A methionine sat at the heart of the site we are going to look at, with leucines nearby and a few charged side chains around the edge. It belongs to the phosphocarrier protein HPr of Porcincola intestinalis, the target for a helical minibinder of 91 residues. All the structures and binding effects here came from computation, and none from measurement.

Here is the target: MESREIVLKHEKGLHLRPAGKVCDLALKFQSRTEMKVGTGVYNLKSMLSVLSAQVADGTKMEIVCSGPDEREALASICALLEHLDENGSEVV

And here is the starting binder: HKSKKEREKELEELVELVKSHANKFLLKKLKEGDDDEEKLMKIVEIYIKILNKIEEKFKKGEDIEELAEKFKKFMKNPSAKSLEKFLKYLQ

Modelled complex:
């Protein structure tokens, strides 16, 4: 099990498009991938789960990965979430 | 005669089936770029209502295995329209 605490920096939060990017990325890993926001735990491989969390700009969250590729999953997912503003200026 | 554990397993399987369908549908629509965010969020709301109704029916002791069969039938041709029809079936 590997985990890291990050702060989401994206003006509209984890709305539909960035949620889709995170979900697509998480689905590439075999490890279980979750985000903890307050008392909630949300499966990053589920679009409905990610969107239900209603994560806003500036929200503190903990990314938790467990499985054979947990370190790579954690690094990749955290990198995406920390750079959504840069990725959000790219094509949709 | 179904046990509490068997009913809970059936509920979990149906919930995962709906969530898996939502993933496939929403991620495909995002990649195609055909719909705007407002339309896709309305579809998300329909999925959430479906999940809530399924849980309500489970708590009332209704047949979850039958709901799974109905969901599969409605989703043979997946669309916002077929999702709305399934939600209406659930009431």
């Amino acid at each position: 099990m590997e985990s890291r605490e990050i702060v989401l920096k994206h003006e509209k939060g984890l709305h539909l498009r960035p949620a889709g990017k995170v979900c697509d990325l998480a689905l590439k890993f075999q490890s279980r991938t979750e985000m903890k926001v307050g008392t909630g735990v949300y499966n990053l491989k589920s679009m409905l789960s990610v969107l239900s969390a209603q994560v806003a700009d500036g929200t503190k969250m903990e990314i938790v990965c467990s499985g054979p590729d947990e370190r790579e999953a954690l690094a990749s997912i955290c990198a995406l979430l920390e750079h959504l503003d840069e990725n959000g200026s790219e094509v949709v | 005669h179904k046990s509490k554990k068997e009913r809970e397993k059936e509920l979990e399987e149906l919930v995962e089936l709906v969530k898996s369908h939502a993933n496939k549908f929403l991620l495909k629509k995002l990649k195609e770029g055909d719909d705007d965010e407002e339309k896709l969020m309305k579809i998300v709301e329909i999925y959430i209502k479906i999940l809530n109704k399924i849980e309500e029916k489970f708590k009332k002791g209704e047949d979850i295995e039958e709901l799974a069969e109905k969901f599969k039938k409605f989703m043979k041709n997946p669309s916002a329209k077929s999702l709305e029809k399934f939600l209406k079936y659930l009431q």

Two binder helices formed the interface. On the first, A22 rested on target L48, L26 on target M47, L27 on target G20, C23 and M47, and L30 on target L16. Among them, N23 touched target M47 and hydrogen-bonded to the backbone of K45 and M47. On the second helix, E37 hydrogen-bonded to target H15 and joined L40 and M41 against target L16, while V44 met target L51 and Y47 met target L48.

## Design 1

Let's begin with N23P and E37W, which together ranked far worse than the starting binder. No reliable pose emerged, so we can only reason from the old contacts. Proline lacks the amide that bonded to the target backbone and tends to disrupt helices, while tryptophan replaced the carboxylate that reached target H15. Either could have been responsible.

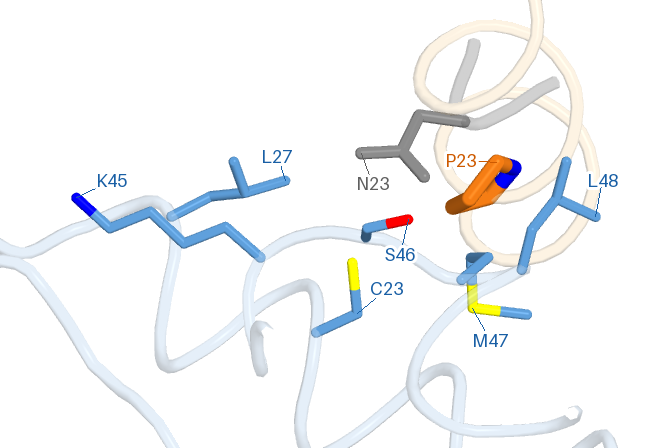
N23P, laid onto the earlier design's pose near target K45, S46 and M47, with the old side chain gray, the new one orange and target residues blue. Throughout, dashed lines are the polar contacts of just the one model drawn; the discussion ignores those that don't recur across predictions.

## Design 2

With N23F and L51D, predicted affinity decreased sharply, and the binder could not be placed with confidence. A phenyl ring cannot supply asparagine's hydrogen bonds. Binder L51 had only grazed target L48, but putting a charge beside that leucine may have added to the cost.

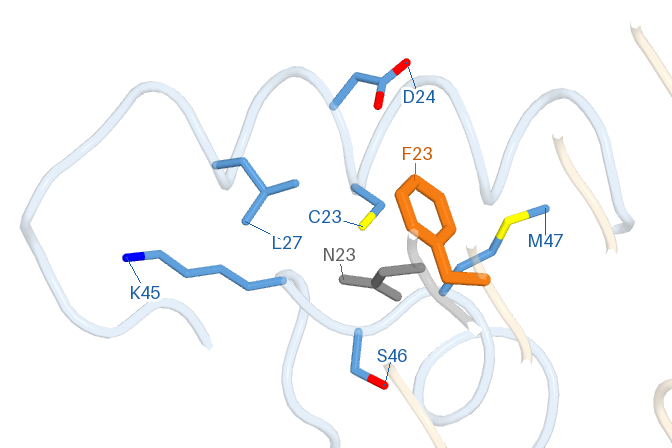
N23F beside target C23, K45, S46 and M47.

## Design 3

L27I and L30I underperformed badly in silico. Binder I27 kept target C23 and M47 but lost G20, and N23 no longer packed against M47. There were gains too: I30 added target M47 to L16, and binder K31 formed a salt bridge with target D24. Isoleucine branches closer to the backbone than leucine, so shape may have mattered even with hydrophobicity preserved.

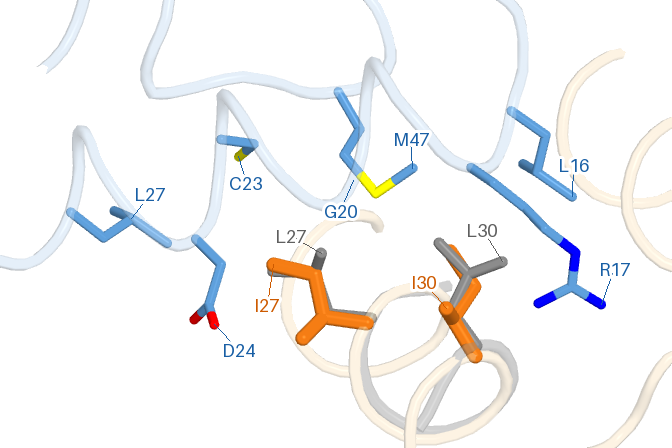
L27I and L30I with target L16, G20, C23 and M47.

## Design 4

A22K with L27M was expected to reduce affinity greatly, and gave no trustworthy pose. Lysine brought length and charge where a small alanine had met target L48. Methionine kept binder position 27 nonpolar, though its flexible chain may have been a poor substitute for leucine over target G20 and C23.

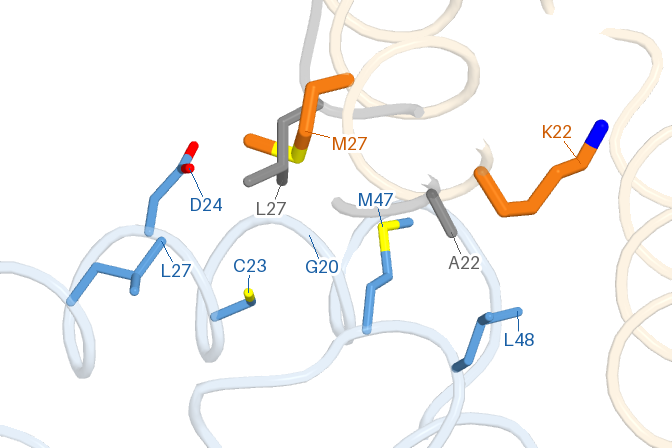
L27M and A22K near target G20, C23, M47 and L48.

## Design 5

Next came L27V and Y47M, and the design ranked far worse. Its placement was uncertain. Valine is shorter than the leucine that had spanned target G20, C23 and M47, and methionine removed the ring lying on target L48, so both binder helices may have lost support at once.

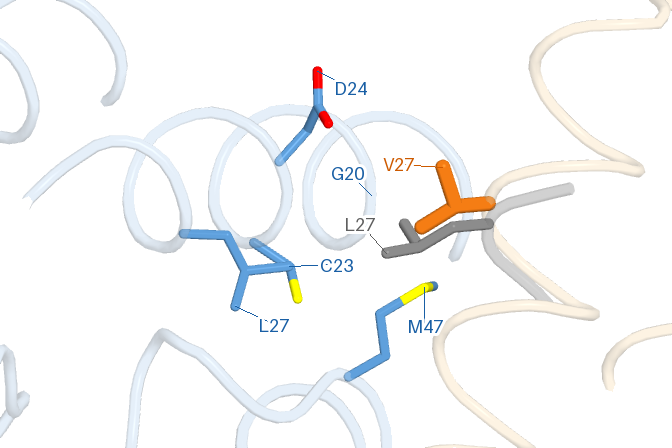
L27V near target G20, C23 and M47.

## Design 6

Predicted affinity fell steeply with L27Y and D35M, and no convincing pose was found. Binder D35, in a loop, had only brushed target R17, although removing its charge could have mattered. Tyrosine's large ring and hydroxyl may have fitted poorly on the nonpolar patch that leucine had covered.

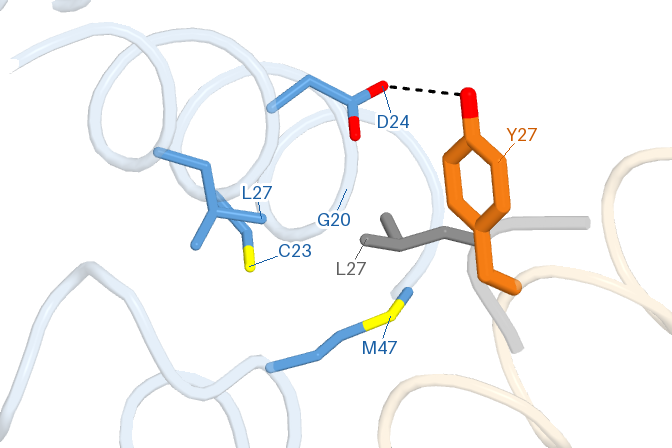
L27Y beside target G20, C23, D24 and M47.

## Design 7

L27H and E37N ranked far below the starting binder. Binder H27 held on to target M47 alone, and N37 lost the hydrogen bond to target H15, keeping just a faint touch there and on L16. Binder N23 rearranged its hydrogen bonds, and M41 left target L16. The likely cost was looser packing along both helices.

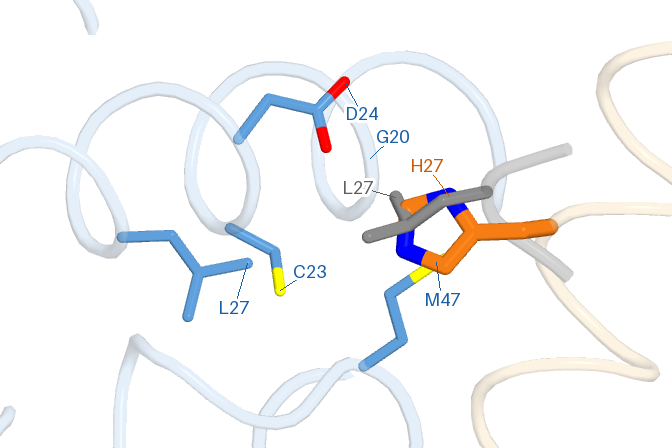
L27H with target G20, C23 and M47.

## Design 8

The pair L27F and K31L underperformed in silico. The new ring retained leucine's partners and also reached the target's D24 and L27. Meanwhile binder position 31 lost its light touch on D24, and N23 stopped packing on target M47. Notice that a side chain touching more of the target did not guarantee a better design.

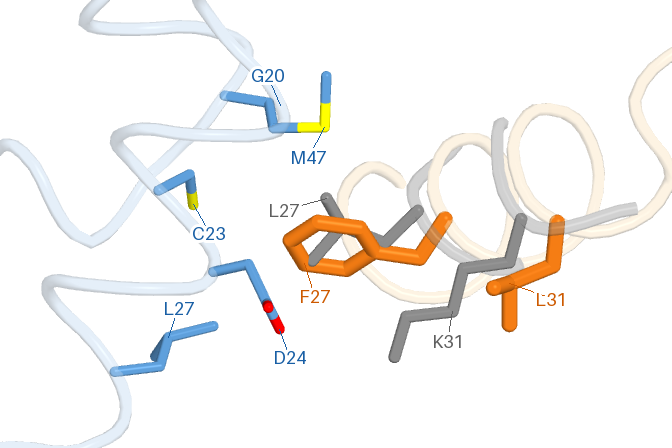
L27F and K31L with target G20, C23, D24, L27 and M47.

## Design 9

A22L and L40Q brought a large decrease in predicted affinity. Both positions kept their partners, target L48 and L16 respectively, but the second helix repacked. Binder M41 moved from target L16 to L51, binder V44 and Y47 lost their packing, and binder I48 picked up target L48. Extra bulk at 22, or a polar amide against L16, could have unsettled the fit.

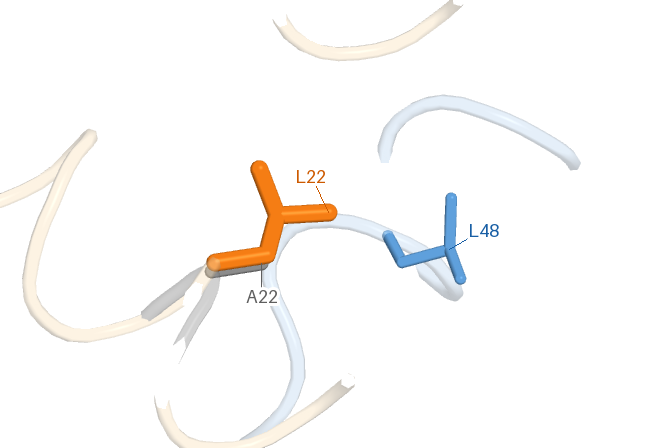
A22L against target L48.

## Design 10

K19M with N23Q ranked far worse, leaving no dependable pose. Binder K19 had been at the fringe, near target S46 and L48. Glutamine keeps asparagine's amide but carries it one carbon farther out, which may have spoiled the geometry of the bonds to the target backbone.

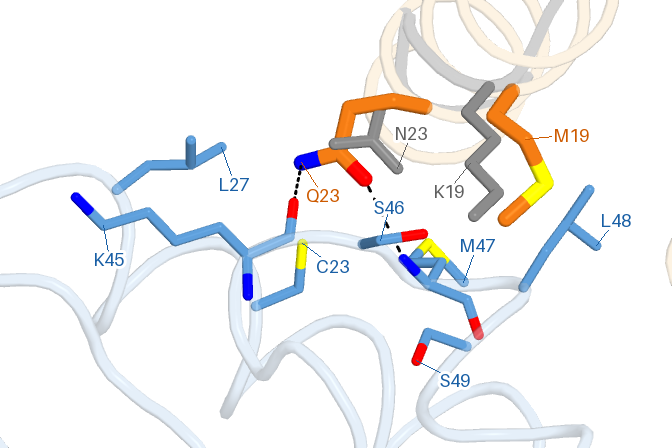
N23Q and K19M near target K45, S46, M47 and L48.

## Design 11

With E37D and Y47L, predicted affinity increased. Binder D37 gave up the hydrogen bond to target H15 for a salt bridge with R17, while staying against L16. Binder L47 kept the contact with target L48. Elsewhere, binder K19 settled on target S46 and binder I48 on target S52.

The shorter acid may have been better placed for the arginine, and leucine is a natural partner for leucine, but we cannot divide the credit. Both mutations were carried forward in the best design so far.

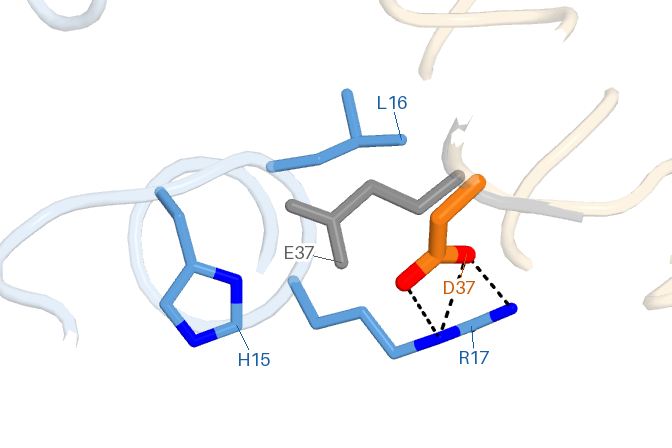
E37D with target H15, L16 and R17.

## Design 12

Adding K24E and V44A outperformed design 11 in silico. Binder position 24 had no lasting target contact before or after, so contacts cannot explain any part it played. Binder A44 only skimmed target L48 and L51, yet its neighbours gained: M41 reached target L51 and I48 reached target L48, while K19 eased off target S46.

Perhaps the smaller side chain let the second helix settle more snugly, and alanine also favors helices more than valine does. Both mutations were kept, making this the best design so far.

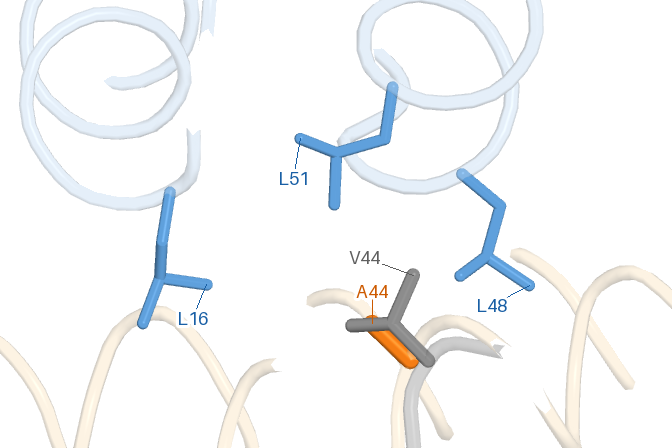
V44A near target L16, L48 and L51.

## Design 13

L27Q and L30M were expected to reduce affinity relative to design 12. Binder Q27 stayed on target M47 and hydrogen-bonded to D24 and the G20 backbone, but no longer packed on G20 or C23. Binder M30 kept target L16 and added R17 and M47, with a backbone hydrogen bond to R17. The new bonds may not have repaid the cost of taking an amide out of water.

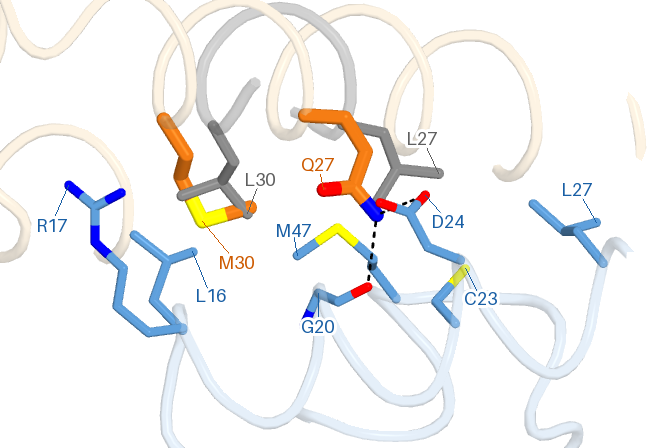
L27Q and L30M with target L16, R17, G20, D24 and M47.

## Design 14

Pairing L27Q with L30W ranked worse than the best design so far. Here Q27 lay against target C23 and M47 and bonded to the M47 backbone. Binder W30 left target L16 for R17, G20 and M47, and hydrogen-bonded to D24. Binder A22 lost target L48 and N23 rearranged its bonds, suggesting that the bulkier pair nudged the first helix.

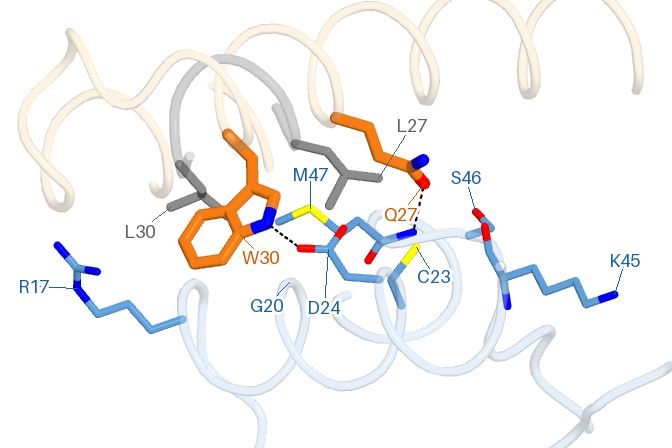
L27Q and L30W with target R17, G20, C23, D24 and M47.

## Design 15

K19E and L30M underperformed by a wide margin in silico, and the binder adopted a different pose. Position 19, once near target S46 and L48, now touched H15 and formed a salt bridge with R17. Binder M30 lay on target L48 and S52 instead of L16. The new acid may have drawn the binder into a poorer arrangement.

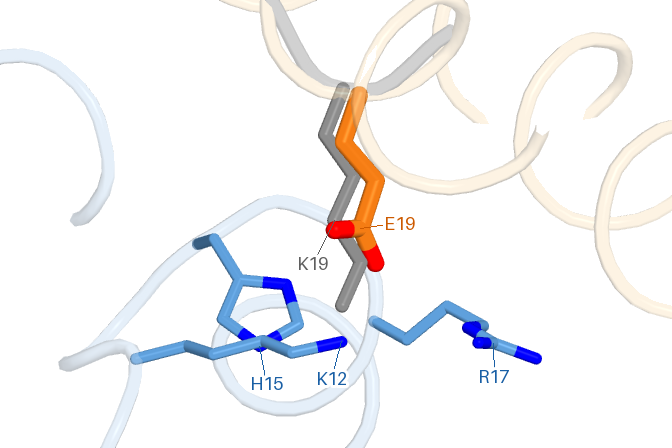
K19E near target K12, H15 and R17, with the old binder laid onto the new pose.

## Design 16

For L30N and M41Q, predicted affinity dropped greatly. Binder N30 touched target M47 in place of L16. Binder Q41 stayed on L16 and bonded to its backbone, but lost target L51. Along the first helix, A22, L26 and L27 each lost a partner as well. Amides were probably poor replacements for the nonpolar cover around target L16.

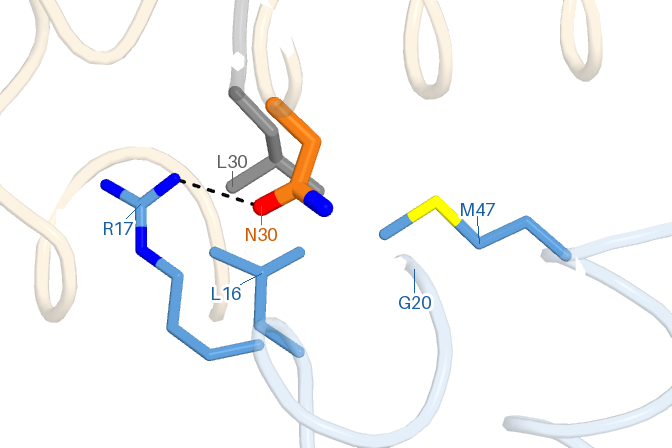
L30N with target L16, R17, G20 and M47.

## Design 17

K19E together with L27Q ranked far worse than design 12. The pose shifted, with E19 forming a salt bridge to target R17 and bonding to its backbone. Binder Q27 left its usual patch for target Q54 and the backbone of target L51, and D37 came off target L16. As in design 15, an acid at 19 seemed to pull the binder toward the arginine.

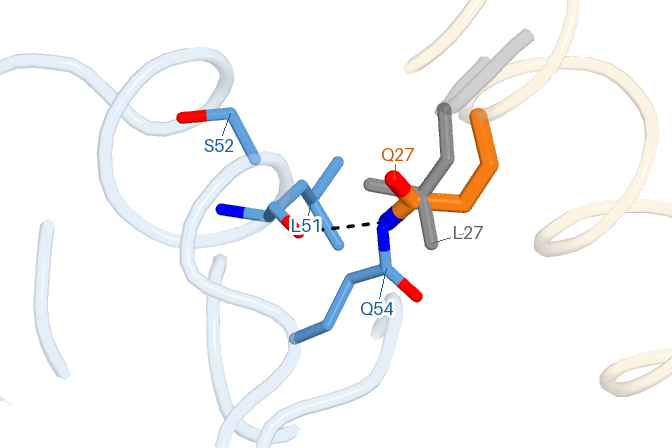
L27Q near target L51, S52 and Q54, with the old binder laid onto the new pose.

## Design 18

L27Q and E66K were expected to reduce affinity substantially. Binder Q27 touched target G20 and M47 and bonded to the G20 backbone, but lost C23. Packing also lapsed between binder N23 and target M47, and between binder M41 and target L16. Position 66, on the binder's third helix, had no steady target contact either way. That points toward the glutamine, though an indirect effect of the charge reversal remains possible.

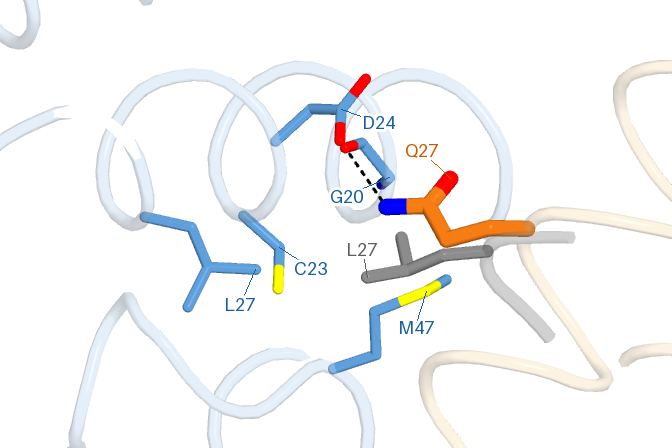
L27Q with target G20, C23, D24 and M47.

## What the predictions favored

The best design overall was design 12, which carried K24E, E37D, V44A and Y47L and ranked far better than the start, with a confidently predicted interface.

Here is its sequence: HKSKKEREKELEELVELVKSHANEFLLKKLKEGDDDDEKLMKIAEILIKILNKIEEKFKKGEDIEELAEKFKKFMKNPSAKSLEKFLKYLQ

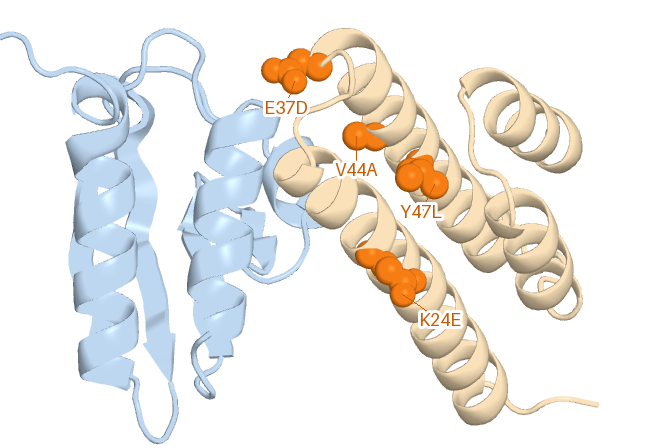
The whole final complex, with the target pale blue, the binder pale orange and the side chains that differ from the start as orange spheres.

So what did this target want from a binder? On the first helix, the predictions favored asparagine at 23 for the backbone of target K45 and M47, a small alanine at 22 against target L48, and leucines at 26, 27 and 30 covering target M47, G20, C23 and L16. Every design that replaced binder N23, L27 or L30 ranked worse, although each carried two mutations, so no single effect was isolated.

On the second helix, they favored aspartate at 37 beside target R17, with nonpolar side chains over the target's leucines. Binder L40 and M41 covered target L16, binder M41 and I48 met target L51, and binder L47, I48 and L51 gathered on target L48. A small residue sufficed at 44.

They disfavored polar replacements within that nonpolar face, even ones that added hydrogen bonds, and an acid at binder position 19, which came with a displaced pose both times. Predicted affinity was best served by closely fitted nonpolar packing, with one amide on the target's backbone and one acid at its arginine.